The binder covered a mostly helical surface of a tellurite resistance protein from Brevundimonas, where exposed leucine, methionine and proline side chains lay among charged ones. It was an 87-residue minibinder that met this surface with three helices and a connecting loop. All structures and effects on binding described here were calculated, and none was measured.

Target sequence: METEETAAVALTSDETANVEPHDDADSAEPAVEEASEEVAAAATDMPADPGPLEGLRAAVIAGCEGLNQTCQGVDADFIRGQLQDLRMRVASVRPAELTPRTGLGGLFDSHKKRLTRFRHHVTDLAPSISTAAVKLRDAAAGLGRRNGALNEQHQGLLTAITELDEALMAFPERADAVRDGGLKHLPLTRMIQNVDARLAETAGQVAEAAMGWRDDLLKALGADGKKLTPLRRVNPDQGALNQACEALLSVIDRAEAGMTAAKARRDEVMARLDRTLAAARGDEAV

Starting binder sequence: MLSKKEIKKILLDVLGLTEDENKVKLTKIEKKLVIRAVIIKIFEKLGKLSPDVEKEIKELVKKVMDESDAEIYDVLELAMEIYEQFQ

Folding the sequences together gives this model.
Amino acid sequence: METEETAAVALTSDETANVEPHDDADSAEPAVEEASEEVAAAATDMPADPGPLEGLRAAVIAGCEGLNQTCQGVDADFIRGQLQDLRMRVASVRPAELTPRTGLGGLFDSHKKRLTRFRHHVTDLAPSISTAAVKLRDAAAGLGRRNGALNEQHQGLLTAITELDEALMAFPERADAVRDGGLKHLPLTRMIQNVDARLAETAGQVAEAAMGWRDDLLKALGADGKKLTPLRRVNPDQGALNQACEALLSVIDRAEAGMTAAKARRDEVMARLDRTLAAARGDEAV
Amino acid sequence: MLSKKEIKKILLDVLGLTEDENKVKLTKIEKKLVIRAVIIKIFEKLGKLSPDVEKEIKELVKKVMDESDAEIYDVLELAMEIYEQFQ
Repeated sequence: METEETAAVALTSDETANVEPHDDADSAEPAVEEASEEVAAAATDMPADPGPLEGLRAAVIAGCEGLNQTCQGVDADFIRGQLQDLRMRVASVRPAELTPRTGLGGLFDSHKKRLTRFRHHVTDLAPSISTAAVKLRDAAAGLGRRNGALNEQHQGLLTAITELDEALMAFPERADAVRDGGLKHLPLTRMIQNVDARLAETAGQVAEAAMGWRDDLLKALGADGKKLTPLRRVNPDQGALNQACEALLSVIDRAEAGMTAAKARRDEVMARLDRTLAAARGDEAV
Repeated sequence: MLSKKEIKKILLDVLGLTEDENKVKLTKIEKKLVIRAVIIKIFEKLGKLSPDVEKEIKELVKKVMDESDAEIYDVLELAMEIYEQFQ
């Protein structure tokens, strides 16, 4: 597999740092060719020896099955659940509650009580924001590890397809449903990788935005240290706080829409992978 | 003779892709396998496929991919170029 040689723009399956710079392992293709030549030289008058092709087909099927299994995941649903939980928590912070209604004199006690309650709420909420950010970062890391595993499985499948393809040259019939199915698995699993890379990037971006929002709010409220700043010295810019809340909610909304689209795309591609595998096995689609 | 549009359809069929999915990144080795499959399917469709022709296709694709700037070219364009060399 030579991920660094792709010319087409695609959904991100070729993040070069994850790509096997060890693509020289793919350069070891000569060994595969040698095995295929020995199969091609198979003697005539064989007592019906389909064994070499059967083993090669089994390897391609196993590679396709492994790719499909590794592609299984509920990460979009998990991330979307975290985004929904995060949205509810951010929406519960309402800086408009700090706005005075009328007059300055009587309002001063009322403002102080509102600020106390608002700061207490934000401070109580902050750990849950941190927890959500960690869960989103962990999900992104897990998607990265899965894409790394898929890269390795791609190399294995590519080798198996190459060996089968070489062996088929020794036989009169050229069409082979297993080889054809194997070829189709390569781009389809790349599409899954691209979707998952986008999910990981989005999850990381939301985690960063959420932590920044948390830190900014705590700082504005004098709650970012071990001791609370006395309230008489805390004068948050309510408009800036409201803008920060609206900005994060917008980031979350865009991310959630992206998760919904990614799940739909992922489900579509997974269905195609399942049908392709069924066709390769000779099963009828149900 | 097959047009560029017809060869693109064959390429998409080999890859199992729809028309709006035509920008798929393939490694050099993946391109070799796919291009070989596309050209074989072209000759099959034209009624010109035989064991000797298939062997020649395999050898030509290997030679072109080993020597070429395949990394910088679209897989469709390279498949078309190789097919034209057989004409």

At the start, binder Leu15, Leu17 and Val24 gathered around target Pro187, while binder Glu21 paired with target Arg265 and Arg272. In the binder's second helix, Ile29 and Glu30 lay against target Leu158, Leu33 met target Leu183, and Arg36 paired with target Asp165 and Glu166. The third helix reached target Glu166, Met169 and Arg174. Each variant was built on the incumbent, the best design up to that point, and compared with it.

## Variant 1: T27N

Binder Thr27, in the loop before the second helix, only grazed target Glu2, Thr6 and Arg190. With T27N, predicted affinity increased, and the variant became the incumbent. The binder shifted, leaving Asn27 lightly against target Gln155, Leu158 and Arg190, while binder Lys58 left target Met169. A small amide may suit this partly polar edge, although such faint contacts do not establish a cause.

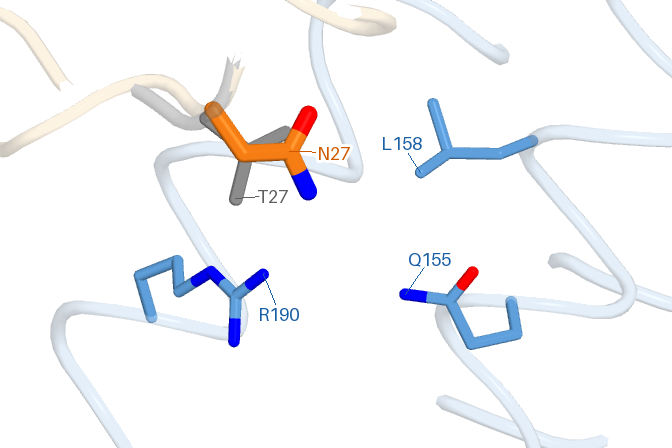
T27N beside target Gln155, Leu158 and Arg190, with the old side chain in gray, the new one in orange and target residues in blue. Dashes in these pictures mark polar contacts in a single prediction; the description keeps to bonds found in a majority of the models.

## Variant 2: E30D and E54Q

Binder Glu30 hydrogen-bonded to target His154, rested on Leu158 and formed a salt bridge with Arg190. Binder Glu54, in the third helix, paired with target Arg174. The calculation strongly disfavored E30D with E54Q, and neither was kept. In a shifted pose, Asp30 retained only the Leu158 contact, and Gln54 merely brushed target Met169, Phe171 and Pro172. Aspartate was probably too short to reach both polar partners, but the two mutations could not be judged separately.

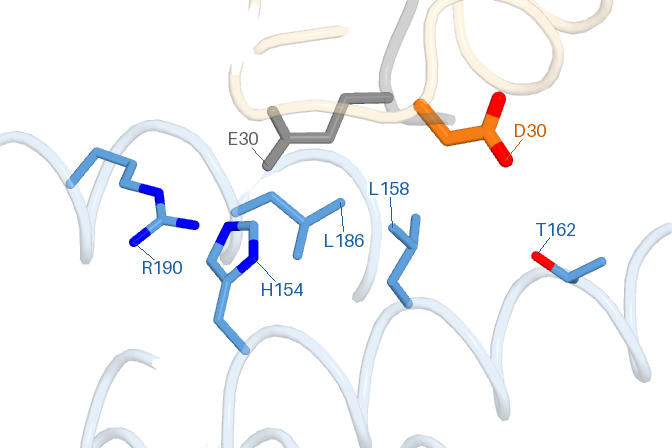
E30D with target His154, Leu158, Thr162, Leu186 and Arg190.

## Variant 3: D13P

Asp13, in the binder's first helix, had only a glancing contact with target Lys184. Predicted binding was much weaker with D13P, so the incumbent stayed. Pro13 grazed the same lysine, but the binder moved. Proline lacks a backbone hydrogen-bond donor and may have distorted the helix that presents binder Leu15 to the target.

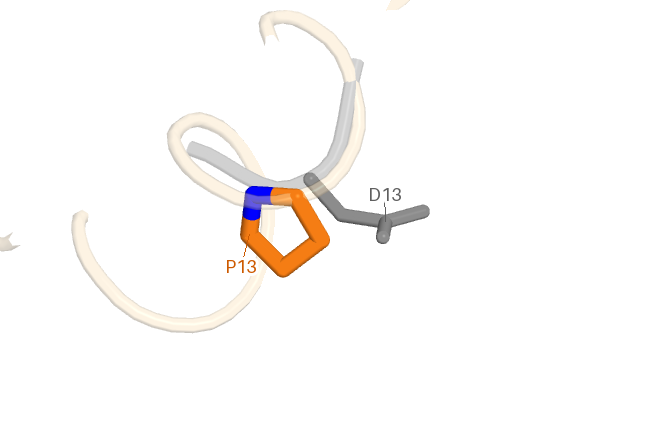
D13P, with no target residue near enough to be drawn.

## Variant 4: L17Y

L17Y replaced a binder loop leucine that rested on target Pro187. The predicted effect was strongly negative, and the mutation was dropped. Tyr17 touched both Pro187 and Met191 of the target, but the pose changed: binder Val24 lost Met191, and binder Lys58 lost its salt bridge with target Glu166. The larger ring probably crowded a cluster that leucine already fitted.

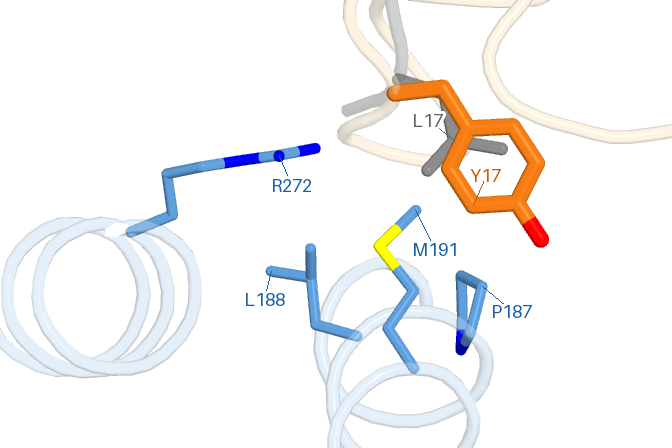
L17Y among target Pro187, Leu188, Met191 and Arg272.

## Variant 5: S50W

Binder Ser50, in the loop before the third helix, had no lasting contact with the target. S50W left predicted affinity about the same and was not adopted. Trp50 lay on target Met169, and as the binder shifted, its Lys41 paired with target Asp180 and its Pro51 met target Pro172. Binder Glu54 lost its packing on target Arg174, however, and binder Lys58 lost its salt bridge with Glu166. The gains and losses apparently cancelled.

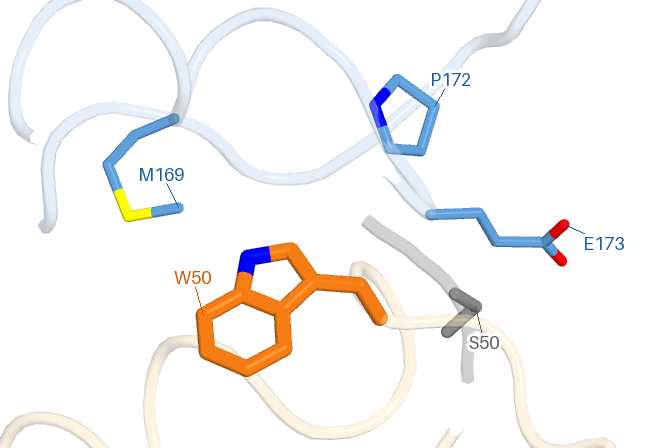
S50W near target Met169, Pro172 and Glu173.

## Variant 6: E44K

E44K reversed a charge in the binder's second helix, where Glu44 made no steady target contact. The calculation favored this variant, which became the incumbent. The pose adjusted, and Lys44 lightly touched target Glu173. A positive side chain plausibly suited this acidic neighbor better than a negative one, even without a salt bridge.

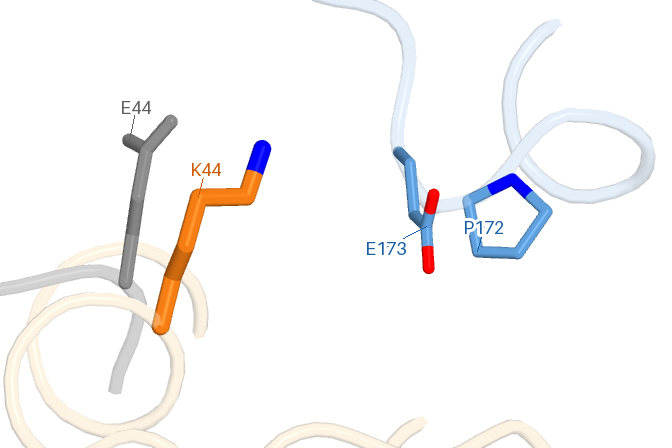
E44K next to target Pro172 and Glu173.

## Variant 7: D13E and E30R

D13E lengthened the binder residue that grazed target Lys184, and E30R replaced the glutamate that engaged target His154, Leu158 and Arg190. This variant was expected to be a far weaker binder and was discarded. It could not be placed reliably on the target, so its contacts were unknown. Repulsion between binder Arg30 and target Arg190 was a likely cause, though D13E may have contributed.

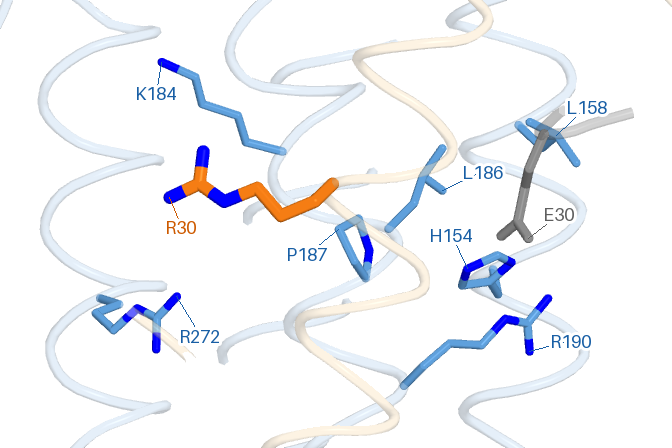
E30R overlaid on the incumbent's pose, near target His154, Leu158, Leu186, Pro187 and Arg190.

## Variant 8: I42V

Ile42, in the binder's second helix, did not consistently touch the target. Trimming it with I42V had essentially no predicted effect, and the incumbent was retained. Val42 also stayed clear of the target, suggesting that one methylene group mattered little here.

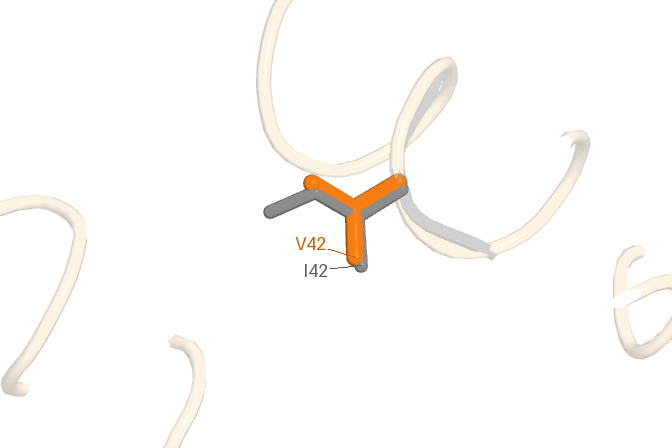
I42V, with no target residue close enough to show.

## Variant 9: F43L

F43L changed the next binder residue, Phe43, which likewise had no regular target partner. Predicted binding was about as strong as before, and the mutation was not carried forward. Leu43 made no steady contact either, and a smaller hydrophobic side chain seemed to serve as well as the ring.

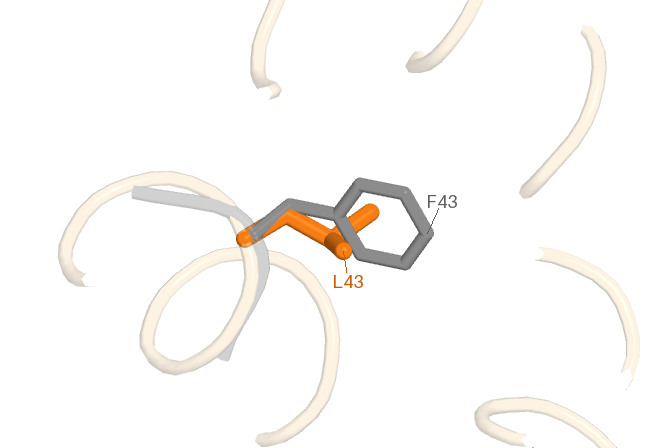
F43L, with no target residue within drawing range.

## Variant 10: L2K

Leu2, at the binder's N-terminus, had no persistent contact with the target. Predicted affinity decreased with L2K, and leucine was kept. Lys2 found no partner, yet the pose shifted. The contacts did not explain the loss, which may have arisen within the binder itself.

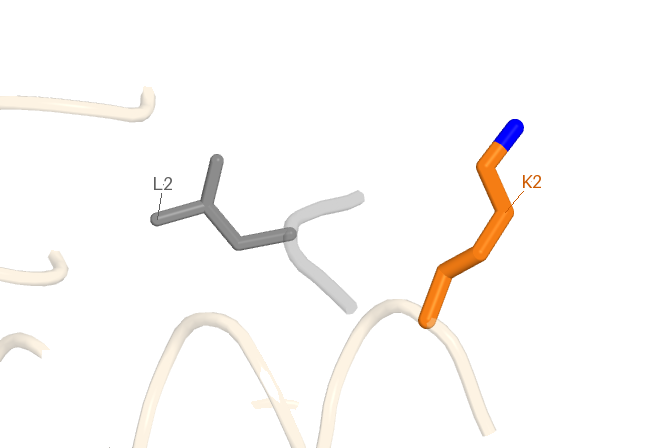
L2K, with no target residue nearby to draw.

## Variant 11: E54D

In the incumbent, binder Glu54 now only brushed target Met169. The calculation neither favored nor disfavored E54D, so the incumbent stood. Asp54 formed a salt bridge with target Arg174, while binder Glu30 lost its hydrogen bond to target His154. Either these changes offset each other or the new ion pair was worth little.

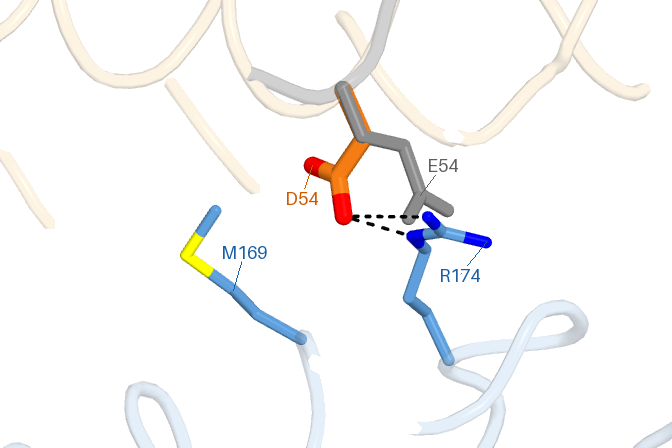
E54D beside target Met169 and Arg174.

## Variant 12: L15E and E30K

L15E put a charge on the first-helix leucine that lay against target Pro187, while E30K reversed the binder charge facing target His154 and Arg190. Their predicted effect was strongly negative, and both were rejected. No dependable binding arrangement emerged. Either mutation could have been responsible, since glutamate is a poor partner for a proline ring and lysine would be expected to repel Arg190.

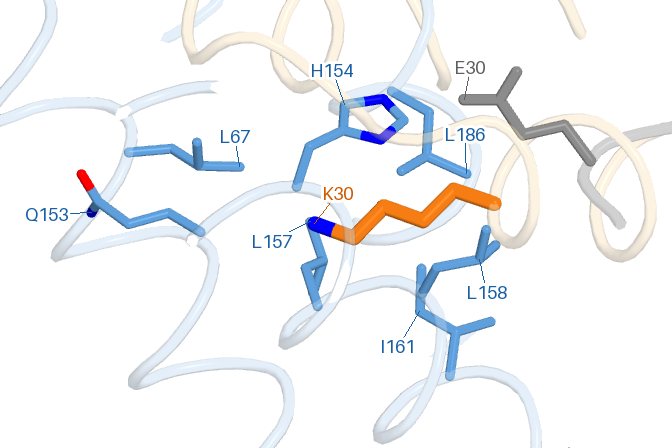
E30K overlaid on the incumbent's pose, near target Gln153, His154, Leu157, Leu158, Ile161 and Leu186.

## Variant 13: E21R

Binder loop residue Glu21 rested on target Met191 and formed salt bridges with Arg265 and Arg272, despite the nearby like charge of target Glu268. With E21R, predicted affinity decreased sharply, and the incumbent remained. Arg21 held no steady contact, the binder moved, and its Glu30 lost the hydrogen bond to target His154. The target's arginines apparently outweighed Glu268, making this a site for a negative side chain.

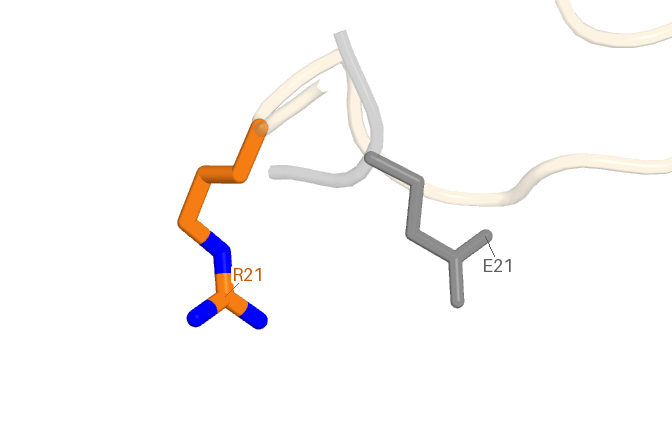
E21R, with no target residue close enough to be drawn.

## Variant 14: L15W and E21Y

L15W enlarged the binder leucine on target Pro187, and E21Y removed the carboxylate that paired with target Arg265 and Arg272. Predicted binding was far weaker, and the pair was set aside. Trp15 still reached Pro187, but Tyr21 had no stable partner, and in the shifted pose binder Leu33 left target Leu183. Losing the salt bridges was a likely cause, as with E21R, although the bulk of tryptophan may also have mattered.

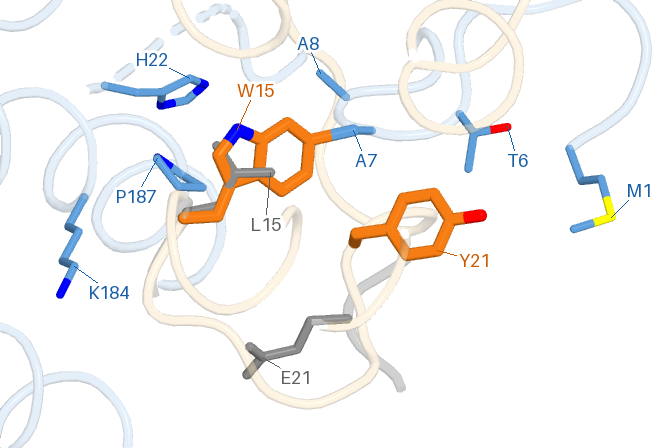
L15W and E21Y, with target residues including Thr6, His22, Lys184 and Pro187.

## Variant 15: N27L

Binder Asn27 sat lightly against target Gln155, Leu158 and Arg190. N27L was disfavored by the calculation, so asparagine stayed. Leu27 grazed the same residues, but the pose shifted and binder Glu30 lost its hydrogen bond to target His154. Since asparagine outperformed both threonine and leucine, its amide or its backbone preferences may have helped the loop position the second helix.

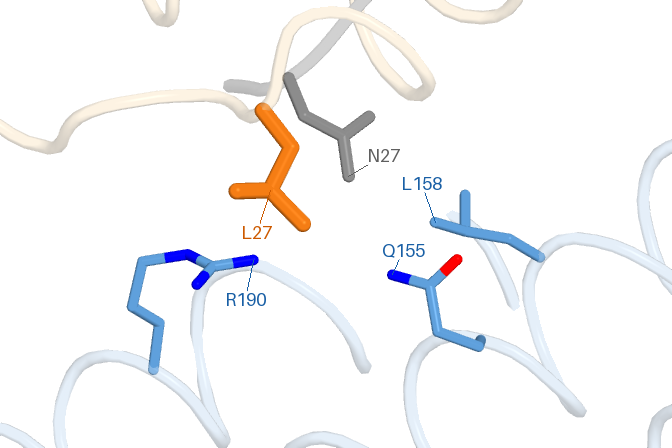
N27L beside target Gln155, Leu158 and Arg190.

## Variant 16: E54A and E67D

E54A shortened the binder glutamate that skimmed target Met169, and E67D altered a binder loop residue with no steady target contact. The variant was expected to be a stronger binder, and both mutations were kept. Ala54 settled on target Pro172, while Asp67 stayed off the interface. Binder Ile40 also gained target Met169, and binder Leu49 gained Pro172 and Glu173. A small nonpolar residue at 54 may have let these surfaces close together, but neither mutation was tested alone.

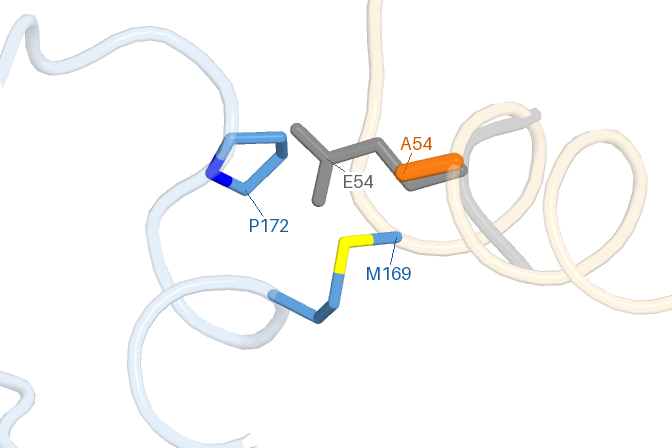
E54A with target Met169 and Pro172.

## What the predictions favored

The last variant was the best overall, carrying T27N, E44K, E54A and E67D. Its predicted binding was much stronger than that of the starting design, and its interface was modelled with confidence.

Final binder sequence: MLSKKEIKKILLDVLGLTEDENKVKLNKIEKKLVIRAVIIKIFKKLGKLSPDVAKEIKELVKKVMDDSDAEIYDVLELAMEIYEQFQ

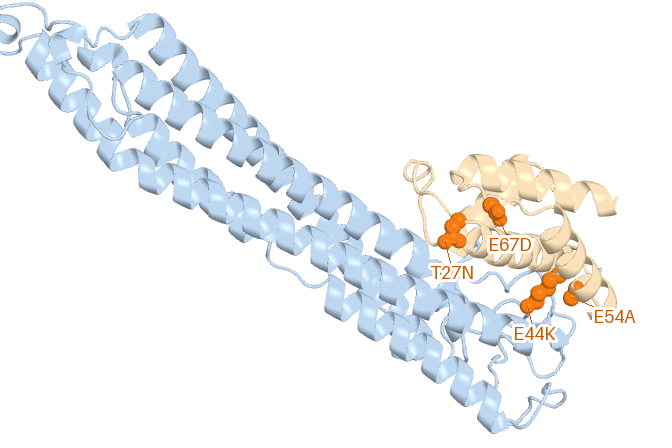
The whole final complex, with the target in pale blue, the binder in pale orange and the side chains that differ from the start as orange spheres.

The predictions favored two acidic anchors on the binder: Glu21 against target Arg265 and Arg272, and Glu30 against target His154 and Arg190. Every variant that altered either was strongly disfavored, though only position 21 was changed on its own. Between them, the models placed aliphatic binder residues Leu15, Leu17 and Val24 around target Pro187, with Ile29 on target Leu158 and Leu33 on target Ile161 and Leu183. Asparagine was the preferred residue among those tried at binder position 27.

The target's acidic stretch was best met, in these models, by positive side chains. Binder Arg36 paired with target Asp165 and Glu166, and binder Lys58 with Glu166, while binder Lys44 ended up hydrogen-bonded to the backbone of target Glu173. Nonpolar Ile40, Leu49 and Ala54 of the binder covered target Met169 and Pro172, and a salt bridge to target Arg174 appeared dispensable.

The calculations argued against reversing or removing the anchor charges, putting proline at binder position 13, enlarging Leu17 to tyrosine, or replacing Leu2 with lysine. An added contact was not enough to raise predicted affinity when existing ones were lost along with it.